The target is an archaeal transcription regulator, an AsnC/Lrp ligand binding domain-containing protein.

Target sequence: METAYVLVKSEMAHEMEVMSDILKIDAVKEARGTFGLYDIFVKVEAKTSKEVEDTITKQIRQIKNVISTTTLSVIPEQDKD

Starting minibinder sequence: DPYFERLFHKLFRIIVRDGKRNYRKIMRFLRRMRRRYIRRAKTASGEEARFYEEGVGIFEILEWIAEDLKNQ

Predicted complex (target, then binder):
Amino acid sequence: METAYVLVKSEMAHEMEVMSDILKIDAVKEARGTFGLYDIFVKVEAKTSKEVEDTITKQIRQIKNVISTTTLSVIPEQDKD
Amino acid sequence: DPYFERLFHKLFRIIVRDGKRNYRKIMRFLRRMRRRYIRRAKTASGEEARFYEEGVGIFEILEWIAEDLKNQ
């Protein structure tokens, strides 16, 4: 399984709509409302890195009223011994 | 804010690399920083208060990430 964390900023007064749409996405395992810099913190988990990337670019970013996303990828060590 | 984005990514990498092994130390640091920023936000005004509030959110998110990765 591959995991990424996504930080979402939504249009003001539309946070609940964006949260609802995010929670409908299968690869979204958890979503939490945040205060301050971001509006929603999202855990994405899927079998492959491509599925994680597609979830972010083709589903989350396409939600109406999403202003921006920032992705924190959990990458296995590139220089594996 | 470029400052918090850089800090966020740096701390995130540390959590991914060392978060299970050093979980208690990392969580203690994150909680201490979040509490410090809460206090500073209460005594600040305008843009300074917003800066500290932004930091509170960052540390809270990092705490959640550290806990999630530990339980993986």
């Amino acid at each position: 399984m591959e995991t990424a964390y996504v930080l979402v900023k939504s249009e003001m007064a539309h946070e609940m709509e964006v949260m609802s749409d995010i929670l409908k996405i299968d690869a979204v395992k958890e979503a939490r409302g945040t205060f301050g810099l971001y509006d929603i913190f999202v855990k994405v988990e899927a079998k492959t890195s491509k599925e994680v990337e597609d979830t972010i670019t083709k589903q989350i970013r396409q939600i109406k009223n999403v202003i921006s996303t920032t992705t924190l990828s959990v990458i296995p060590e590139q220089d594996k011994d | 804010d470029p400052y918090f984005e850089r800090l966020f990514h740096k701390l995130f990498r540390i959590i991914v690399r060392d978060g299970k092994r050093n979980y208690r130390k990392i969580m203690r640091f994150l909680r201490r920083m979040r509490r410090r920023y809460i206090r500073r936000a209460k005594t600040a005004s305008g843009e300074e208060a917003r800066f500290y509030e932004e930091g509170v959110g960052i540390f809270e998110i990092l705490e959640w990430i550290a806990e999630d990765l530990k339980n993986q």

Every complex described here is a computed model, and every binding outcome is predicted rather than measured.

Q: The binder's Trp64 rests against target Arg32 and Phe41, while its His9 grazes target Thr70 and Leu72. What does His9Leu/Trp64Ala do?

A: This mutant is predicted to weaken binding greatly. Ala64 hardly reaches Arg32 and Phe41, Leu9 only brushes Leu72, and binder Phe8 loses its packing with target Tyr38. Removing the broad indole ring is the likely cause, though the two replacements are not tested separately.

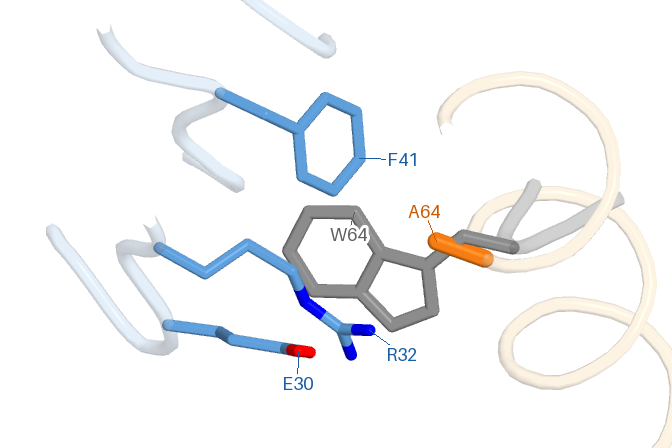
Trp64Ala near target Glu30, Arg32 and Phe41, with the old side chain gray, the new one orange and target residues blue. Dashes in these pictures mark polar contacts in a single prediction; the text follows the consensus of the predictions, so the two can differ.

Q: What if the same tryptophan, lying on target Arg32 and Phe41, is changed by Trp64Leu?

A: Binding is predicted to weaken. Leucine keeps both partners, but probably cannot match a flat aromatic surface against arginine and phenylalanine.

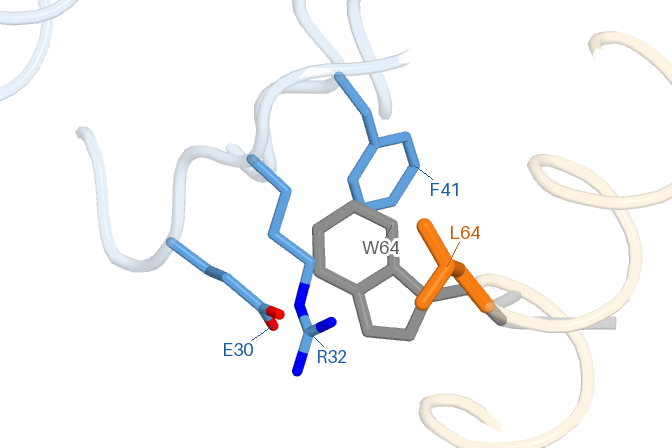
Trp64Leu beside target Glu30, Arg32 and Phe41.

Q: Binder Asp68 hydrogen-bonds to target Tyr5 and forms a salt bridge with target Lys43, close to the like-charged Glu30. How does Asp68Gln fare?

A: It is predicted to weaken binding sharply. The binder can no longer be placed reliably, so its new contacts are unknown. Pairing with Lys43 may be worth more than relief from repulsion by Glu30.

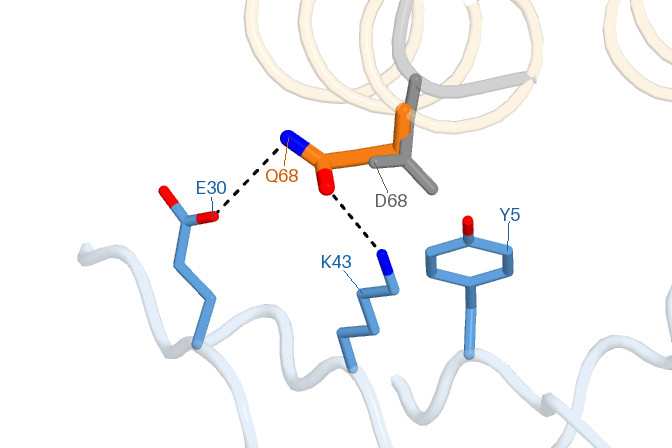
Asp68Gln with target Tyr5, Glu30 and Lys43.

Q: Ile65Asn/Asp68His changes that aspartate along with an isoleucine that sits against target Tyr5 and Phe41. What follows?

A: Much weaker binding is predicted, and the modelled arrangement is uncertain. Putting a polar amide by aromatic rings and removing the negative charge by Lys43 could both contribute.

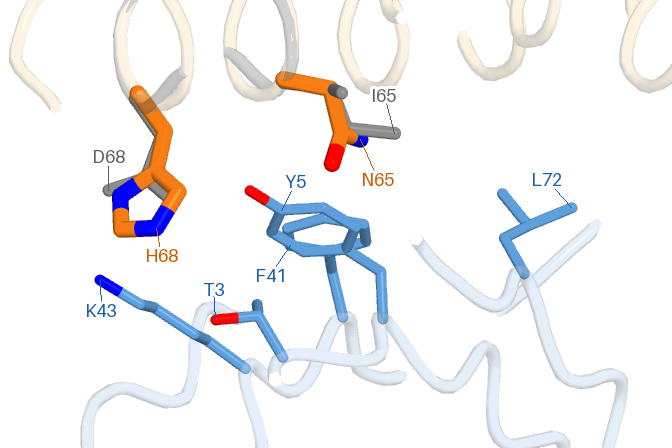
Ile65Asn/Asp68His laid onto the earlier design's pose, with target Thr3, Tyr5, Phe41, Lys43 and Leu72.

Q: Ile38, in the binder's first helix, makes no lasting contact with the target. What about Ile38Thr?

A: Predicted binding is essentially unchanged. Threonine also stays clear of the target, which probably explains the tolerance, although binder Glu54 picks up contact with target Gly36. The starting design remains the parent sequence, the one from which the next mutant is made.

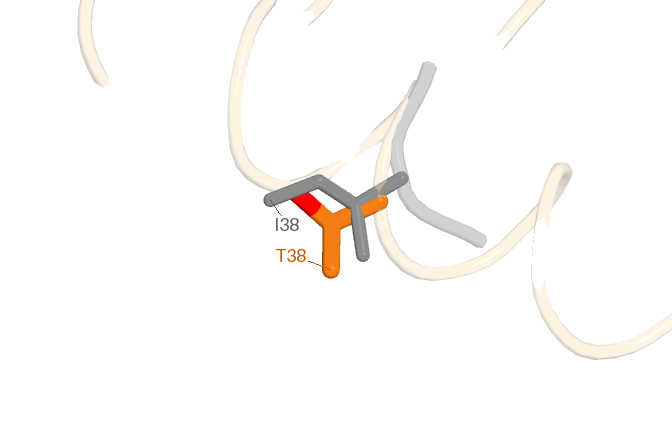
Ile38Thr, with no target residue close enough to draw.

Q: Binder Phe12 nestles against target Tyr5, Leu72 and Ser73. What happens with Phe12Trp?

A: The replacement is predicted to weaken binding severely, and no dependable placement emerges. The larger double ring may not fit the space that phenylalanine fills on these strands.

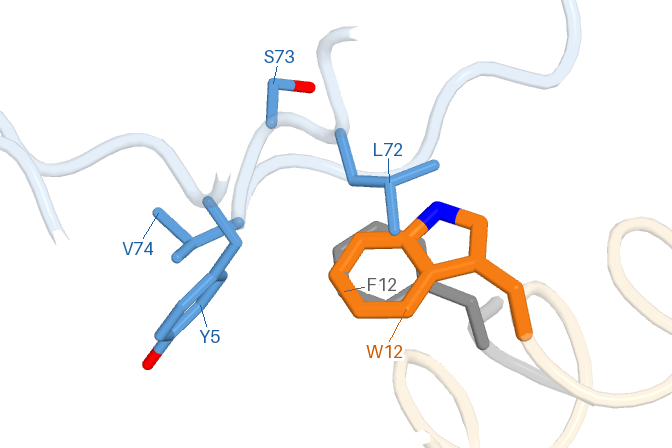
Phe12Trp among target Tyr5, Leu72, Ser73 and Val74.

Q: Glu54, in the binder's second helix, just reaches Leu37 in a target loop. What is the effect of Glu54Asn?

A: It is predicted to strengthen binding, and this mutant becomes the parent sequence. Asn54 settles against target Gly36 and Leu37, while binder Phe4 gains packing with Leu37 and binder Val56 with target Phe35. A shorter side chain plausibly lets the binder sit closer to this loop.

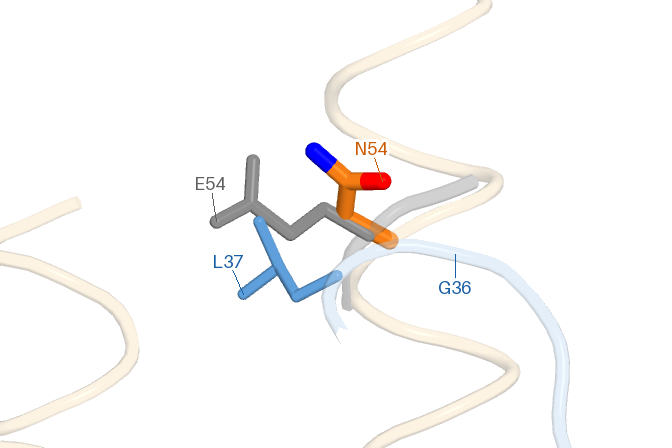
Glu54Asn next to target Gly36 and Leu37.

Q: Binder Asp1 and Phe4 now both lean on target Leu37. How does Asp1Ser/Phe4Leu compare?

A: The pair is predicted to strengthen binding, and both replacements are carried forward. Ser1 and Leu4 only skim Leu37, and binder His9 loses its packing with target Leu72, so the contacts do not explain the gain. Neither replacement can be credited alone.

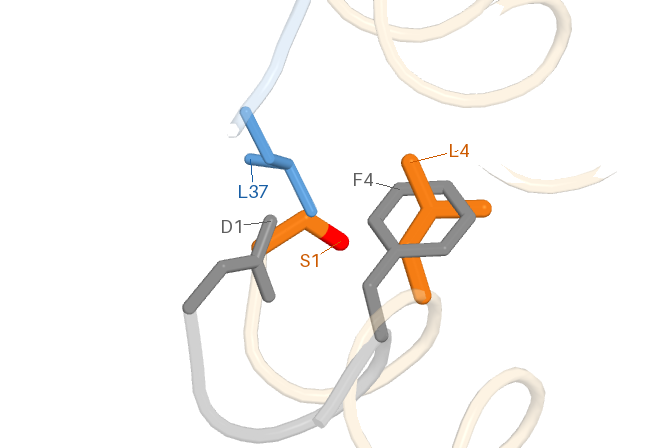
Asp1Ser/Phe4Leu around target Leu37.

Q: Binder His9 lightly meets target Thr70 and Leu72, and binder Glu53 grazes target Phe35. What comes of His9Val/Glu53Ile?

A: Binding is predicted to weaken. Ile53 makes fuller contact with Phe35, but Val9 has no consistent partner. The lost histidine contacts may matter, as may placing two beta-branched residues, which helices tend to disfavor.

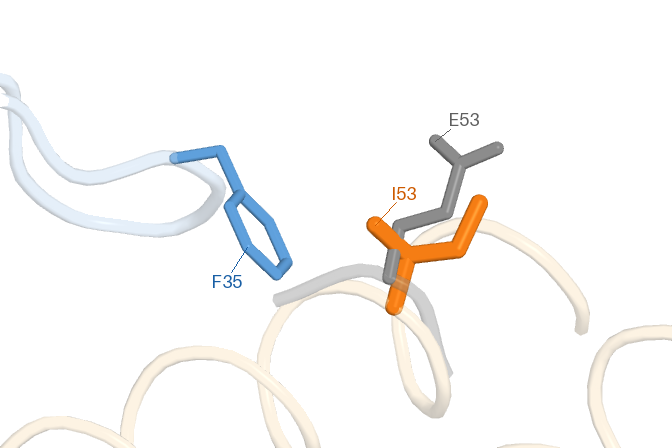
Glu53Ile beside target Phe35.

Q: With binder Glu53 at the edge of target Phe35, and binder Asn54 against target Gly36 and Leu37, what does Glu53Gly/Asn54Asp do?

A: It leaves predicted binding about the same, and the parent sequence stays. Gly53 still brushes Phe35, and Asp54 keeps both loop contacts. Aspartate shares asparagine's size and glutamate's charge, suggesting that length matters more than charge at position 54, though the accompanying glycine clouds the comparison.

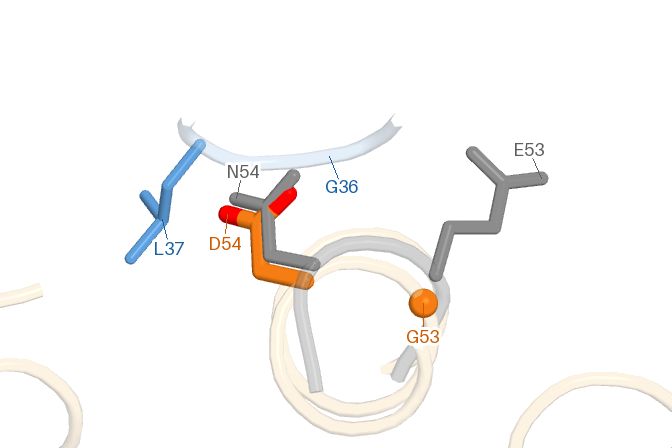
Glu53Gly/Asn54Asp with target Gly36 and Leu37.

Q: Binder Ile61 fits against target Leu7, Thr34 and Phe41, whereas binder Val16 only glances off target Val74. How does Val16Ser/Ile61Ala turn out?

A: This mutant is predicted to weaken binding greatly. Ser16 keeps the faint contact, but Ala61 loses Thr34 and scarcely reaches Leu7 and Phe41. A hollow in the hydrophobic interface is the likeliest reason, despite added contacts from binder His9 to target Leu72 and binder Phe12 to Val74.

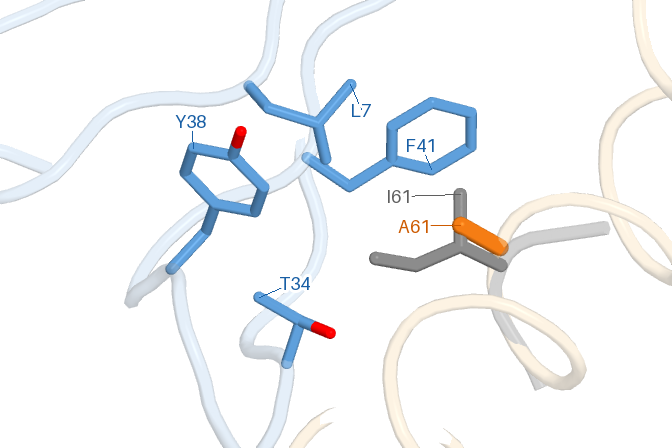
Ile61Ala facing target Leu7, Thr34, Tyr38 and Phe41.

Q: Binder Phe8 sits among target Leu7, Tyr38 and Leu72. What happens with Phe8Leu?

A: Binding is predicted to strengthen, and Leu8 joins the parent sequence. It keeps the same partners, while binder Leu4, His9 and Phe12 gain packing with target Leu37, Leu72 and Val74, respectively. The smaller hydrophobic side chain may allow the first helix to seat more snugly.

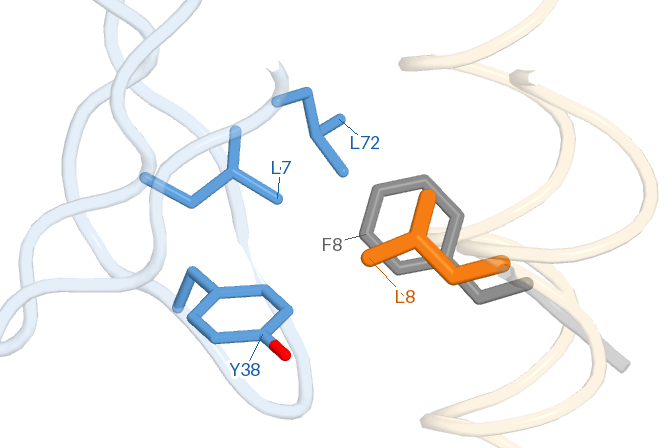
Phe8Leu among target Leu7, Tyr38 and Leu72.

Q: Binder Glu5 skims target Leu37 and Tyr38, and binder Asp68 still bonds to target Tyr5 and Lys43. What about Glu5Gly/Asp68Val?

A: The pair is predicted to weaken binding sharply. Val68 makes neither the hydrogen bond nor the salt bridge, and Gly5 has no stable contact. Packing elsewhere on Leu37 and Tyr38 is lost, although binder Asn54 gains a hydrogen bond to the Leu37 backbone and binder Trp64 meets target Glu30. Losing the aspartate probably dominates, given Asp68Gln, but glycine may also loosen the helix.

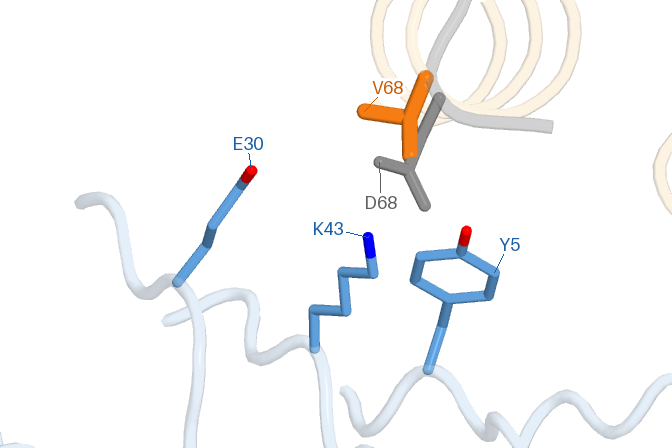
Asp68Val near target Tyr5, Glu30 and Lys43.

Q: Binder His9 now rests on target Leu72, and binder Glu60 just reaches target Phe35. How does His9Arg/Glu60Thr fare?

A: Predicted binding holds roughly level, so neither replacement is kept. Arg9 hydrogen-bonds to the backbone of target Thr71 and forms a salt bridge with target Asp81, while Thr60 falls out of regular contact. The new polar bonds may do little more than repay the lost packing and displaced water.

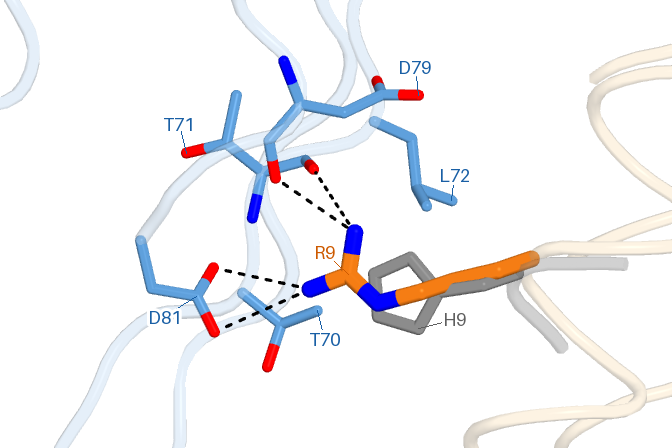
His9Arg with target Thr70, Thr71, Leu72, Asp79 and Asp81.

Q: Ile61Phe puts a ring where the binder's isoleucine meets target Leu7, Thr34 and Phe41. What is the result?

A: It is predicted to weaken binding. Phe61 reaches target Tyr5, Val6, Leu7, Phe41 and Leu72, but the binder shifts. Its Glu60 and Trp64 gain contacts, while its Leu4 loses packing with target Leu37, and its Leu8 with target Leu7 and Tyr38. The ring seems too bulky to let both helices sit well.

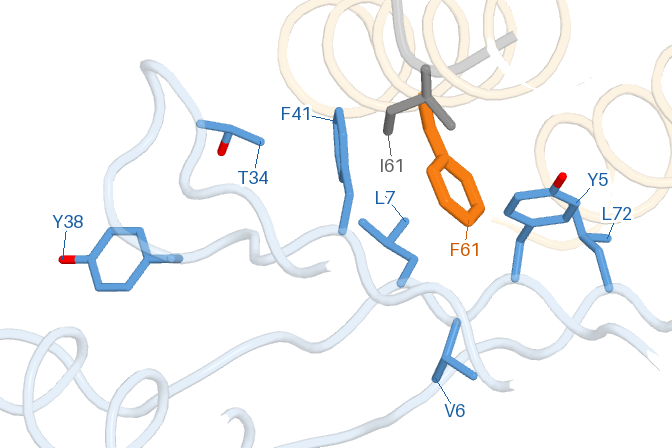
Ile61Phe amid target Tyr5, Val6, Leu7, Thr34, Tyr38, Phe41 and Leu72.

Q: Binder Glu60 has only a glancing contact with target Phe35. What does Glu60Val do?

A: Binding is predicted to stay much the same, and the parent sequence is retained. Valine is just as marginal against Phe35, so its hydrophobic surface probably goes largely unused.

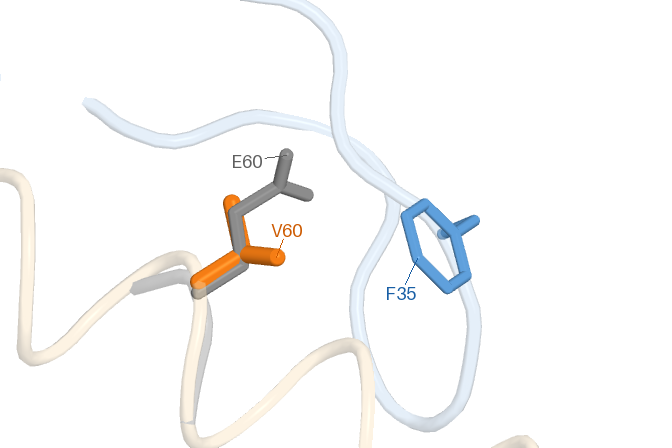
Glu60Val beside target Phe35.

Q: Which design ranks highest overall?

A: The one carrying Asp1Ser/Phe4Leu/Phe8Leu/Glu54Asn. Together these replacements are predicted to strengthen binding greatly over the start, and the interface is modelled with confidence.

Its sequence: SPYLERLLHKLFRIIVRDGKRNYRKIMRFLRRMRRRYIRRAKTASGEEARFYENGVGIFEILEWIAEDLKNQ

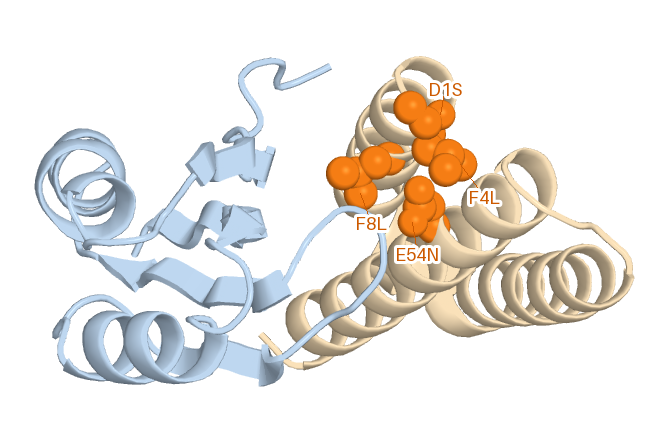
The whole final complex, with the target pale blue, the binder pale orange and side chains that differ from the start as orange spheres.

Q: What does this target want from a binder?

A: The predictions favor two helices that cover the target's strands with well-sized hydrophobic side chains. The first supplies Leu8 for target Leu7, Leu72 and the loop residue Tyr38, and Phe12 for the patch around target Tyr5 and Leu72. The second supplies Ile61 and the broad ring of Trp64 around target Phe41, with Ile65 and Leu69 against Tyr5. It also provides Asp68 to bond with target Tyr5 and Lys43, and a short polar residue at 54 to fit the target's Gly36 and Leu37 loop.

Binder positions 38 and 60 appear tolerant of the replacements tried. The predictions argue against giving up Asp68, shrinking Trp64, enlarging Phe12, or making position 61 much smaller or larger.